The target is a glutaredoxin family protein from Catalimonadaceae: MVDSNKESETAEASQDTQKSILVYGSDECSHCVNFKKKLDSAGYTYTFYDVDKDQSYADQMLLKLQQVGFRGNISLPVVVLEDDIKVGASFDEIESLL

The starting nanobody, numbered sequentially along its chain, is: QVQLQESGGGLVQAGGSLRLSCAASGSIRAINSMDWDRQAPGKQRELVATIFLSGGPIYADSVKGRFTISRDNAKNTVYLQMNSLKPEDTAVYYCNAYDSTGSDSLGQYWGQGTQVTVSS

In silico complex, binder last:
């Protein structure tokens, strides 16, 4: 078994104590773009996986949703917070969980 | 719109084999994953096997080593090879897929199911 859990972006340099925010979305998705803007304005650090640019990111998202038993249509962004996944997440919803 | 059609079900003796097929057709953009679920009478639908576009297959523990999922992208078809069948495998087997519906969503599509009956 070979597994390497590495961050997909090397330029991330925020505070070490912030909980991980993983955002699966697309730069062509207006909800995703607005969500990122709100995270940026509030000063949160996050990792953005563009599922349109790399199919492996879509596969990762689908696997995570499968692991928690999610079924149904998937609206972007899908946001992963440690042990929580929110489908079609809003900024207010995510901030309330931080 | 994506339509999924299962085939290959039937009656088989315990210890036997069946191969299920699920063919996708219609307005396909990019099928990101396909999986097989099953439902026995009076029981909840359960995941059997999944295959992703670029990821390896994943199996329920109850079928590991006996079932193999594979994918023919040229035909938009996924297969489930079912070996060493047990009476407990008796169920309706449903194929489903996630297909991109635009830049902001993926839709989930289901087939109508195919019956597998394993007699002892």
């Amino acid at each position: 078994m070979v597994d390497s859990n590495k961050e997909s972006e090397t330029a991330e340099a925020s505070q070490d104590t912030q909980k991980s925010i993983l955002v699966y979305g697309s730069d062509e998705c207006s909800h995703c773009v607005n969500f990122k803007k709100k995270l940026d304005s509030a000063g949160y650090t996050y990792t953005f996986y563009d599922v349109d640019k790399d199919q492996s990111y879509a596969d990762q998202m689908l696997l995570k949703l499968q692991q928690v038993g999610f079924r149904g249509n998937i609206s972007l962004p899908v946001v992963v917070l440690e042990d929580d996944i929110k489908v079609g997440a809003s900024f207010d919803e995510i901030e309330s969980l931080l | 719109q994506v339509q999924l059609q299962e085939s290959g079900g039937g009656l088989v003796q315990a210890g036997g084999s069946l191969r299920l097929s699920c063919a996708a057709s219609g307005s396909i953009r990019a099928i990101n994953s396909m999986d097989w679920d099953r439902q026995a009478p009076g029981k909840q639908r359960e995941l059997v096997a999944t295959i992703f576009l670029s990821g390896g297959p994943i199996y329920a523990d109850s079928v590991k080593g006996r079932f193999t999922i594979s994918r023919d992208n040229a035909k938009n078809t996924v297969y489930l090879q079912m070996n060493s069948l047990k009476p407990e495998d008796t169920a309706v087997y449903y194929c489903n897929a996630y297909d991109s519906t635009g830049s902001d969503s993926l839709g989930q599509y289901w087939g109508q199911g195919t019956q597998v009956t394993v007699s002892s």

All structures and changes in binding described here are predictions, not measurements.

The first candidate, D35→T + Y98→F + L106→V, is a far poorer predicted binder than the starting design, which remains the template. Binder position 35 trades a salt bridge with target R71 for a hydrogen bond and packing with Q66. Lacking a hydroxyl, F98 loses the hydrogen bond to the target's G72 backbone, and the shorter V106 rests on target I74 instead of L62. Any of these losses could contribute.

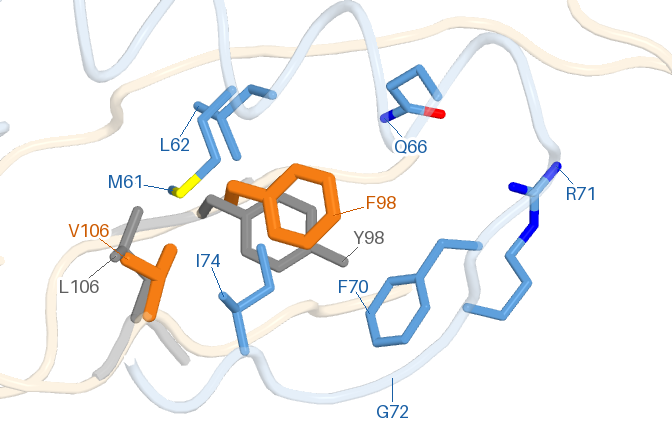
Y98→F and L106→V, with old side chains gray, new ones orange and target residues, including L62, Q66, G72 and I74, blue. In every panel, a dashed line is a polar contact in that particular model; the description keeps to bonds found in a majority of the models.

With L53→W + Y98→M + S105→Y, the modelled interaction gets much weaker. In the template, binder L53 lies against target Q55, Y98 engages L62, I74 and G72, and S105 only grazes the target. The candidate cannot be placed reliably, so there are no new contacts to show whether the added bulk or the missing Y98 ring is responsible.

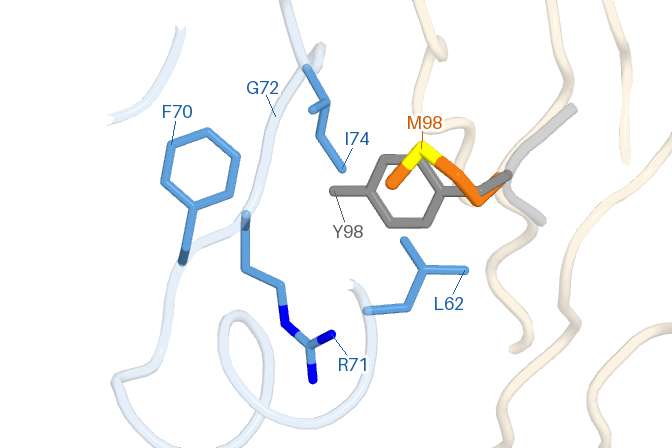
Y98→M beside target L62, G72 and I74.

L53→H + S54→R leaves predicted binding about level, and the template stays. The binder's H53 keeps the packing on target Q55 and adds hydrogen bonds to Q55 and, through its backbone, to D59. R54 gives up serine's side-chain bond to target D59, so gain and loss may cancel.

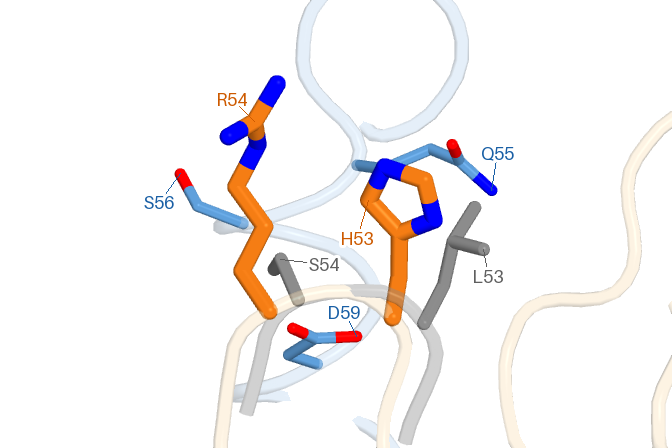
L53→H and S54→R near target Q55, S56 and D59.

Y98→E + Q108→T makes a far poorer predicted binder. Both original binder residues hydrogen-bond to the backbone of target G72, and the tyrosine also covers L62 and I74. No dependable pose emerges for the candidate, though a carboxylate is plausibly a bad match for that hydrophobic patch.

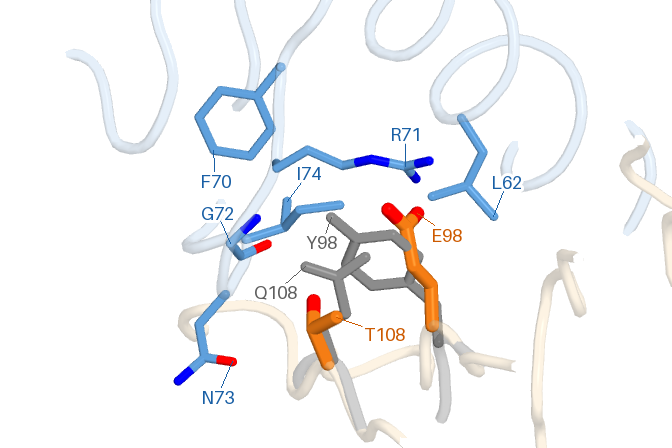
Y98→E and Q108→T, laid onto the template's pose, with target L62, G72, N73 and I74.

The modelled interaction weakens with D104→G + L106→I. The binder keeps its backbone hydrogen bonds to target L76 and I74, but glycine has no side chain to lay against C29, and I106 contacts target I74 instead of L62. Binder S103 also leaves target E28. Thinner packing and a more flexible loop are both possible causes.

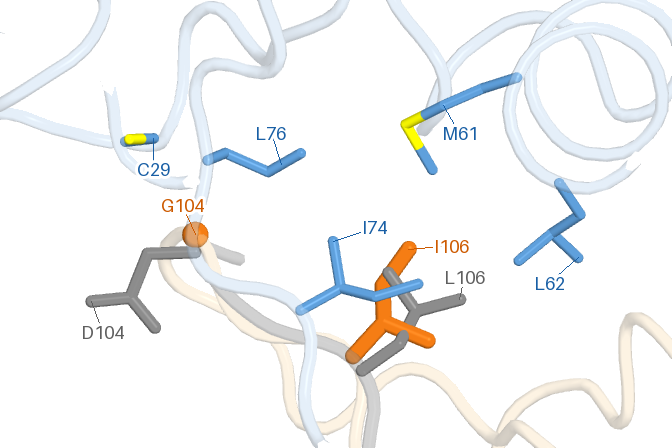
D104→G and L106→I among target C29, L62, I74 and L76.

Next comes N32→H + D104→T, a much poorer predicted binder. The binder's H32 gains a hydrogen bond to target Q55 and packing on L62, while T104 preserves the aspartate's contacts. Binder S103 again lets go of target E28, but the contacts do not readily explain so large a drop.

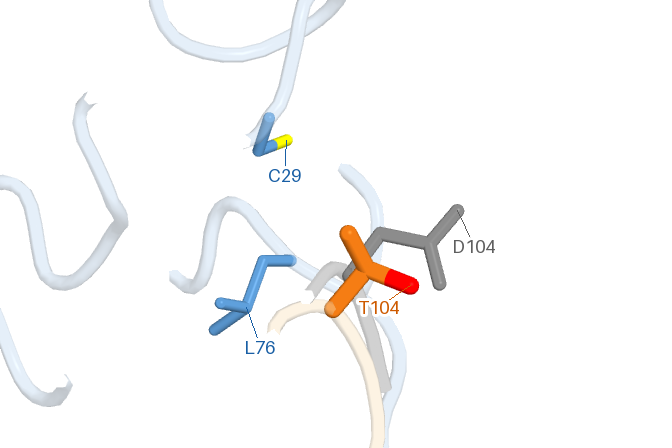
D104→T next to target C29 and L76.

S100→R + G107→E is a better predicted binder and becomes the template. Where serine had no lasting contact, the binder's long, positive R100 reaches target D52 and forms a salt bridge. E107 lies against target N73, which glycine hardly reached. Together these gains appear to outweigh the lost hydrogen bond from binder S103 to target E28, though their shares cannot be separated.

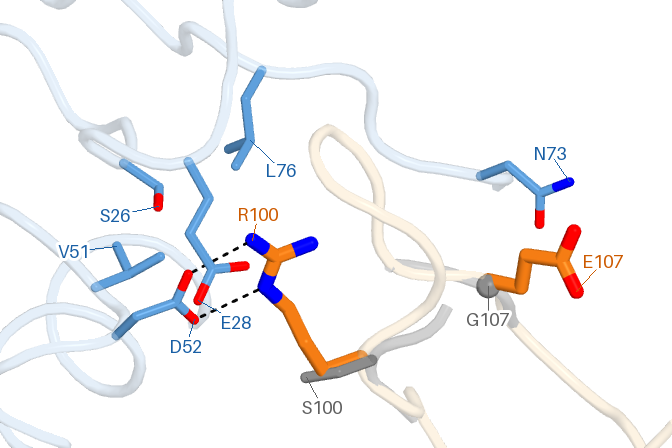
S100→R and G107→E with target E28, D52 and N73.

Against this new template, R29→K + F52→R + S103→F makes the modelled interaction far weaker. The binder's K29 drops arginine's salt bridge with target E28, although F103 now leans on that residue. Binder F52 had spread across target D59, L62 and L63, whereas arginine keeps only D59. Nearby hydrogen bonds from binder T50 and G55 vanish too, suggesting a looser seat on the target helix.

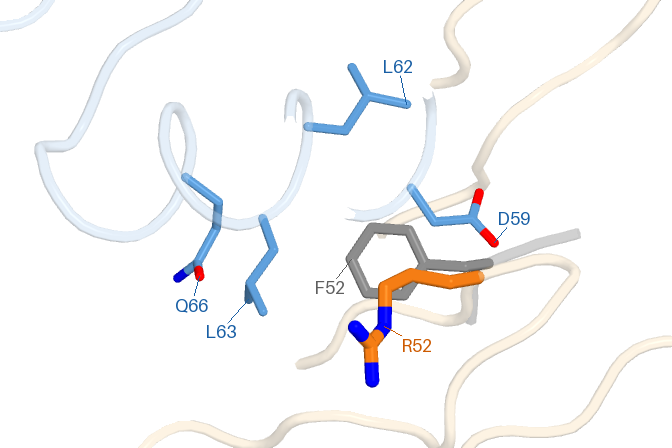
F52→R facing target D59, L62, L63 and Q66.

N32→L + Y98→L makes little difference to predicted binding and is not kept. Binder position 32 loses its hydrogen bond to target Q55. L98 still contacts target L62 but no longer I74 or G72, while binder L106 picks up target L76. The tyrosine's ring and hydroxyl therefore seem dispensable in this combination.

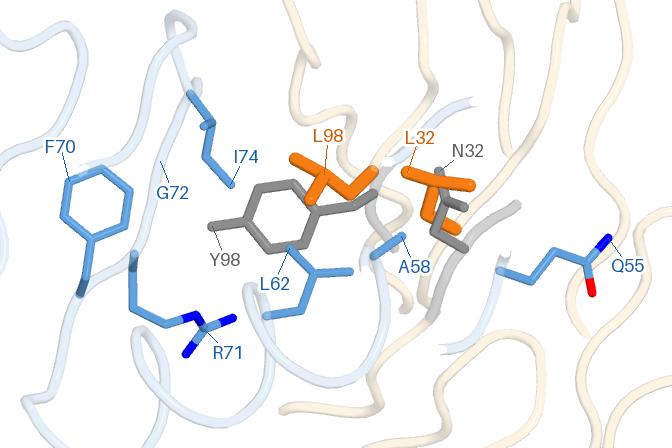
N32→L and Y98→L around target Q55, L62, G72 and I74.

The candidate S33→A + L106→I is about as good a predicted binder as the template, which stays. Binder position 33 only brushes target L62 in either form. I106 retains the backbone hydrogen bond and packing with target I74 but loses M61. Hydrogen bonds from binder N32 and Y98 also disappear, at no evident net cost.

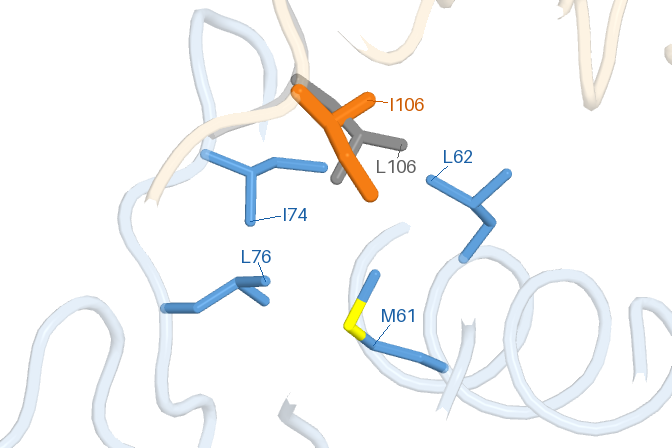
L106→I amid target M61, L62, I74 and L76.

L53→P + S54→D + S105→E gives a poorer predicted binder. The binder's P53 still meets target Q55, and position 105 stays at the margin. The clearest change is at binder position 54, where serine's hydrogen bonds to target D59 are gone. Aspartate cannot donate as the hydroxyl did, and it may repel the neighbouring acid.

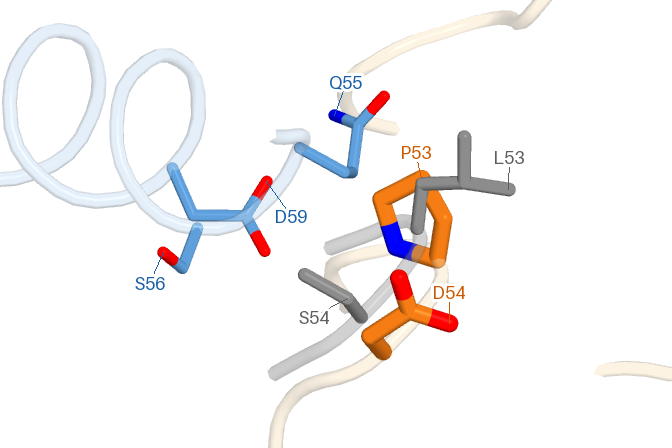
L53→P and S54→D beside target Q55, S56 and D59.

With F52→R + L53→I, the modelled interaction becomes much weaker. The binder's I53 keeps contact with target Q55, but R52 scarcely reaches the helix that phenylalanine covered. Binder T50 and G55 again lose their hydrogen bonds to target Q66 and D59. The same damage alongside different replacements points to F52→R as the likely cause.

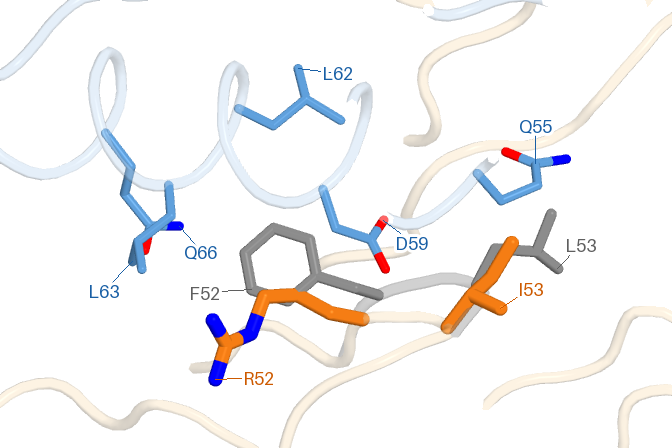
F52→R and L53→I with target Q55, D59, L62 and L63.

Y98→I + R100→Y is a far poorer predicted binder. The binder's Y100 touches target D52 but has no charge for a salt bridge, and I98 holds only target L62. Binder E107 and Q108 also lose contacts with target N73 and G72. Since leucine was tolerated at 98 with similarly reduced contacts, the lost charge or isoleucine's branching near the backbone may matter more.

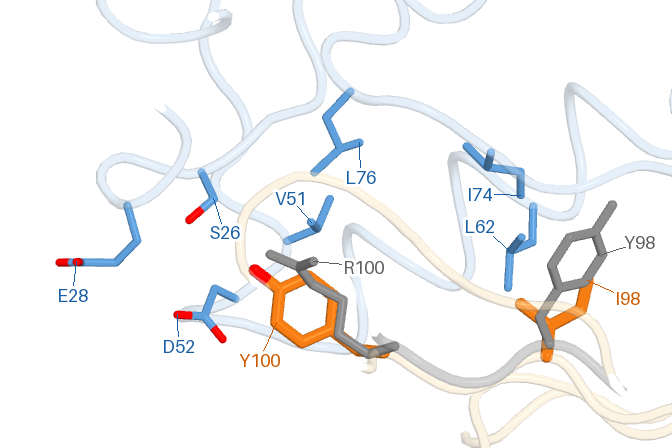
Y98→I and R100→Y near target D52, L62 and I74.

The modelled interaction is essentially unchanged by N32→H + I58→T + S105→D, so the template stands. The binder's H32 bonds to target Q55 as asparagine did, while T58 and D105 add hydrogen bonds to target Q66 and S75. Such bonds at an interface edge may do little more than replace bonds to water.

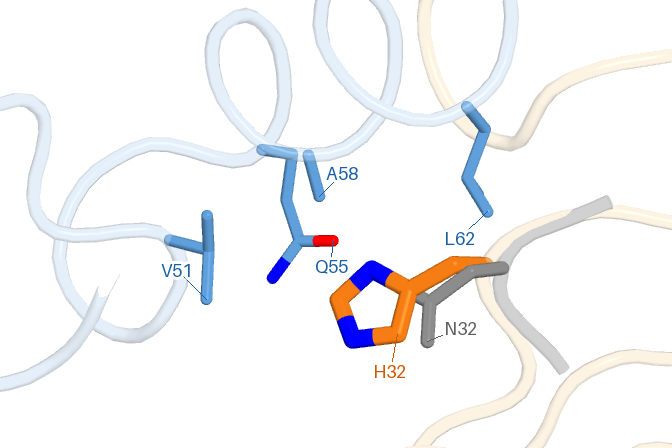
N32→H alongside target Q55, A58 and L62.

R100→G + S103→G weakens the modelled interaction. Binder position 103 makes only glancing contact before and after, whereas G100 forfeits the salt bridge with target D52. This supports a useful role for the arginine, although the glycines may also loosen the loop.

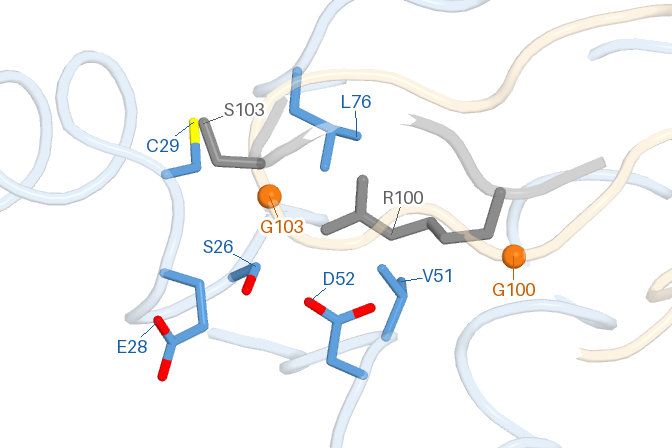
R100→G and S103→G with target E28, C29, D52 and L76.

With Y98→L + S103→A + Q108→E, the modelled interaction gets stronger, and this candidate becomes the template. The binder's E108 preserves glutamine's contacts with target G72 and N73 and adds a salt bridge to R71. L98 covers target L62 and I74 without tyrosine's hydrogen bond, and A103 settles against target E28. The new charge pair is a plausible explanation, but no candidate tests it alone.

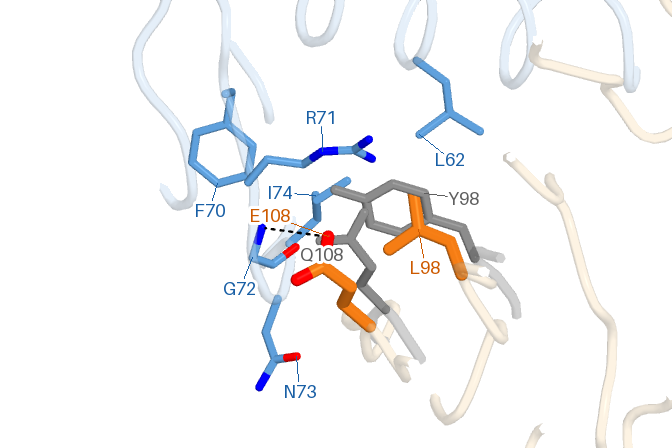
Y98→L and Q108→E beside target L62, R71, G72 and N73.

N32→L + L106→I yields a better predicted binder and is carried forward. The binder's L32 packs against target L62, which asparagine only skimmed, while I106 keeps leucine's contacts with target I74. Extra hydrophobic cover on L62 may more than offset binder L98 leaving target I74. Both replacements appeared earlier in candidates that brought no gain, so their value seems to depend on their neighbours.

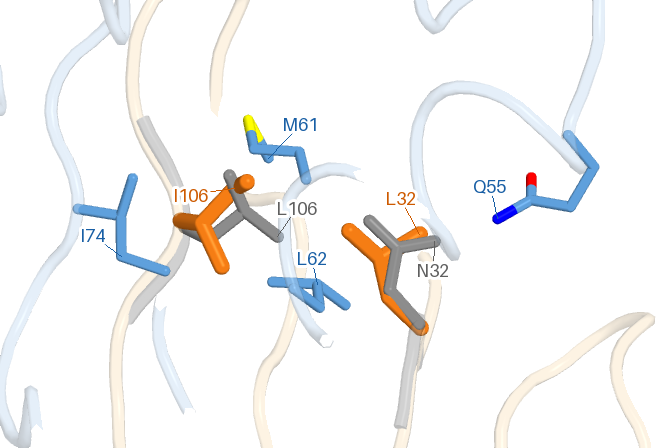
N32→L and L106→I around target Q55, M61, L62 and I74.

F52→Q + E107→L is a poorer predicted binder than that template. Binder position 107 lies against target N73 either way. Q52 hydrogen-bonds to the backbone of target D59 but abandons L62 and L63, and binder T50 loses its bond to target Q66. As with arginine, a polar side chain seems unable to stand in for the ring.

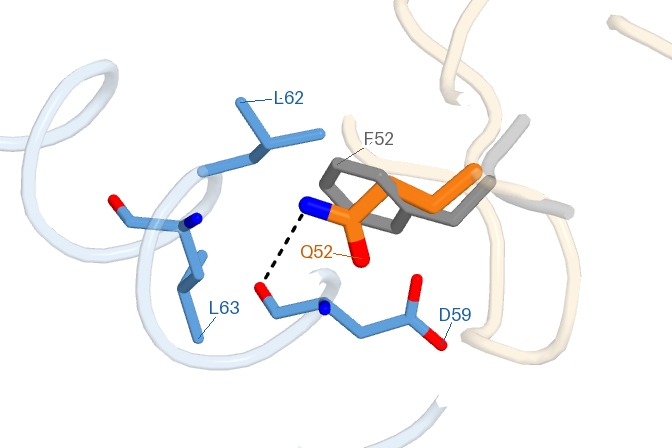
F52→Q facing target D59, L62 and L63.

The best design overall, a far better predicted binder than the start, carries N32→L + Y98→L + S100→R + S103→A + L106→I + G107→E + Q108→E: QVQLQESGGGLVQAGGSLRLSCAASGSIRAILSMDWDRQAPGKQRELVATIFLSGGPIYADSVKGRFTISRDNAKNTVYLQMNSLKPEDTAVYYCNALDRTGADSIEEYWGQGTQVTVSS

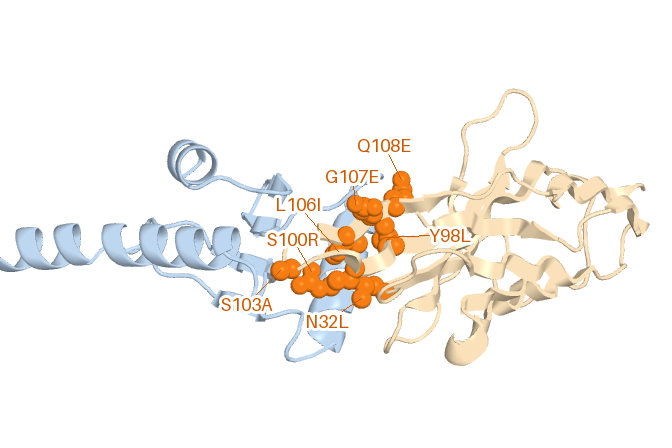
The final complex, with the target pale blue, the binder pale orange and side chains that differ from the start as orange spheres.

The predictions favor hydrophobic cover for the target's L62 and L63, supplied by binder F52 with L32, I58 and L98. Around that patch, the binder's small T50, S54 and G55 provide hydrogen bonds to target Q66 and D59. On the target's loops, the predictions favor complementary charges: arginine at binder position 100 for target D52, and acids at binder positions 35, 37 and 108 for target R71. Binder D104 and I106 pair their backbones with target L76 and I74 while packing against C29 and I74, and binder A103 and E107 rest on target E28 and N73.

The clearest thing to avoid is a polar or charged replacement for binder F52. Predicted binding also falls in candidates that remove the binder's D35, R100 or D104, or put an acid at 54 or 98, although each carries other replacements. At binder position 98, only tyrosine and leucine appear in designs that hold up, and extra hydrogen bonds at the edge of the interface bring little predicted benefit.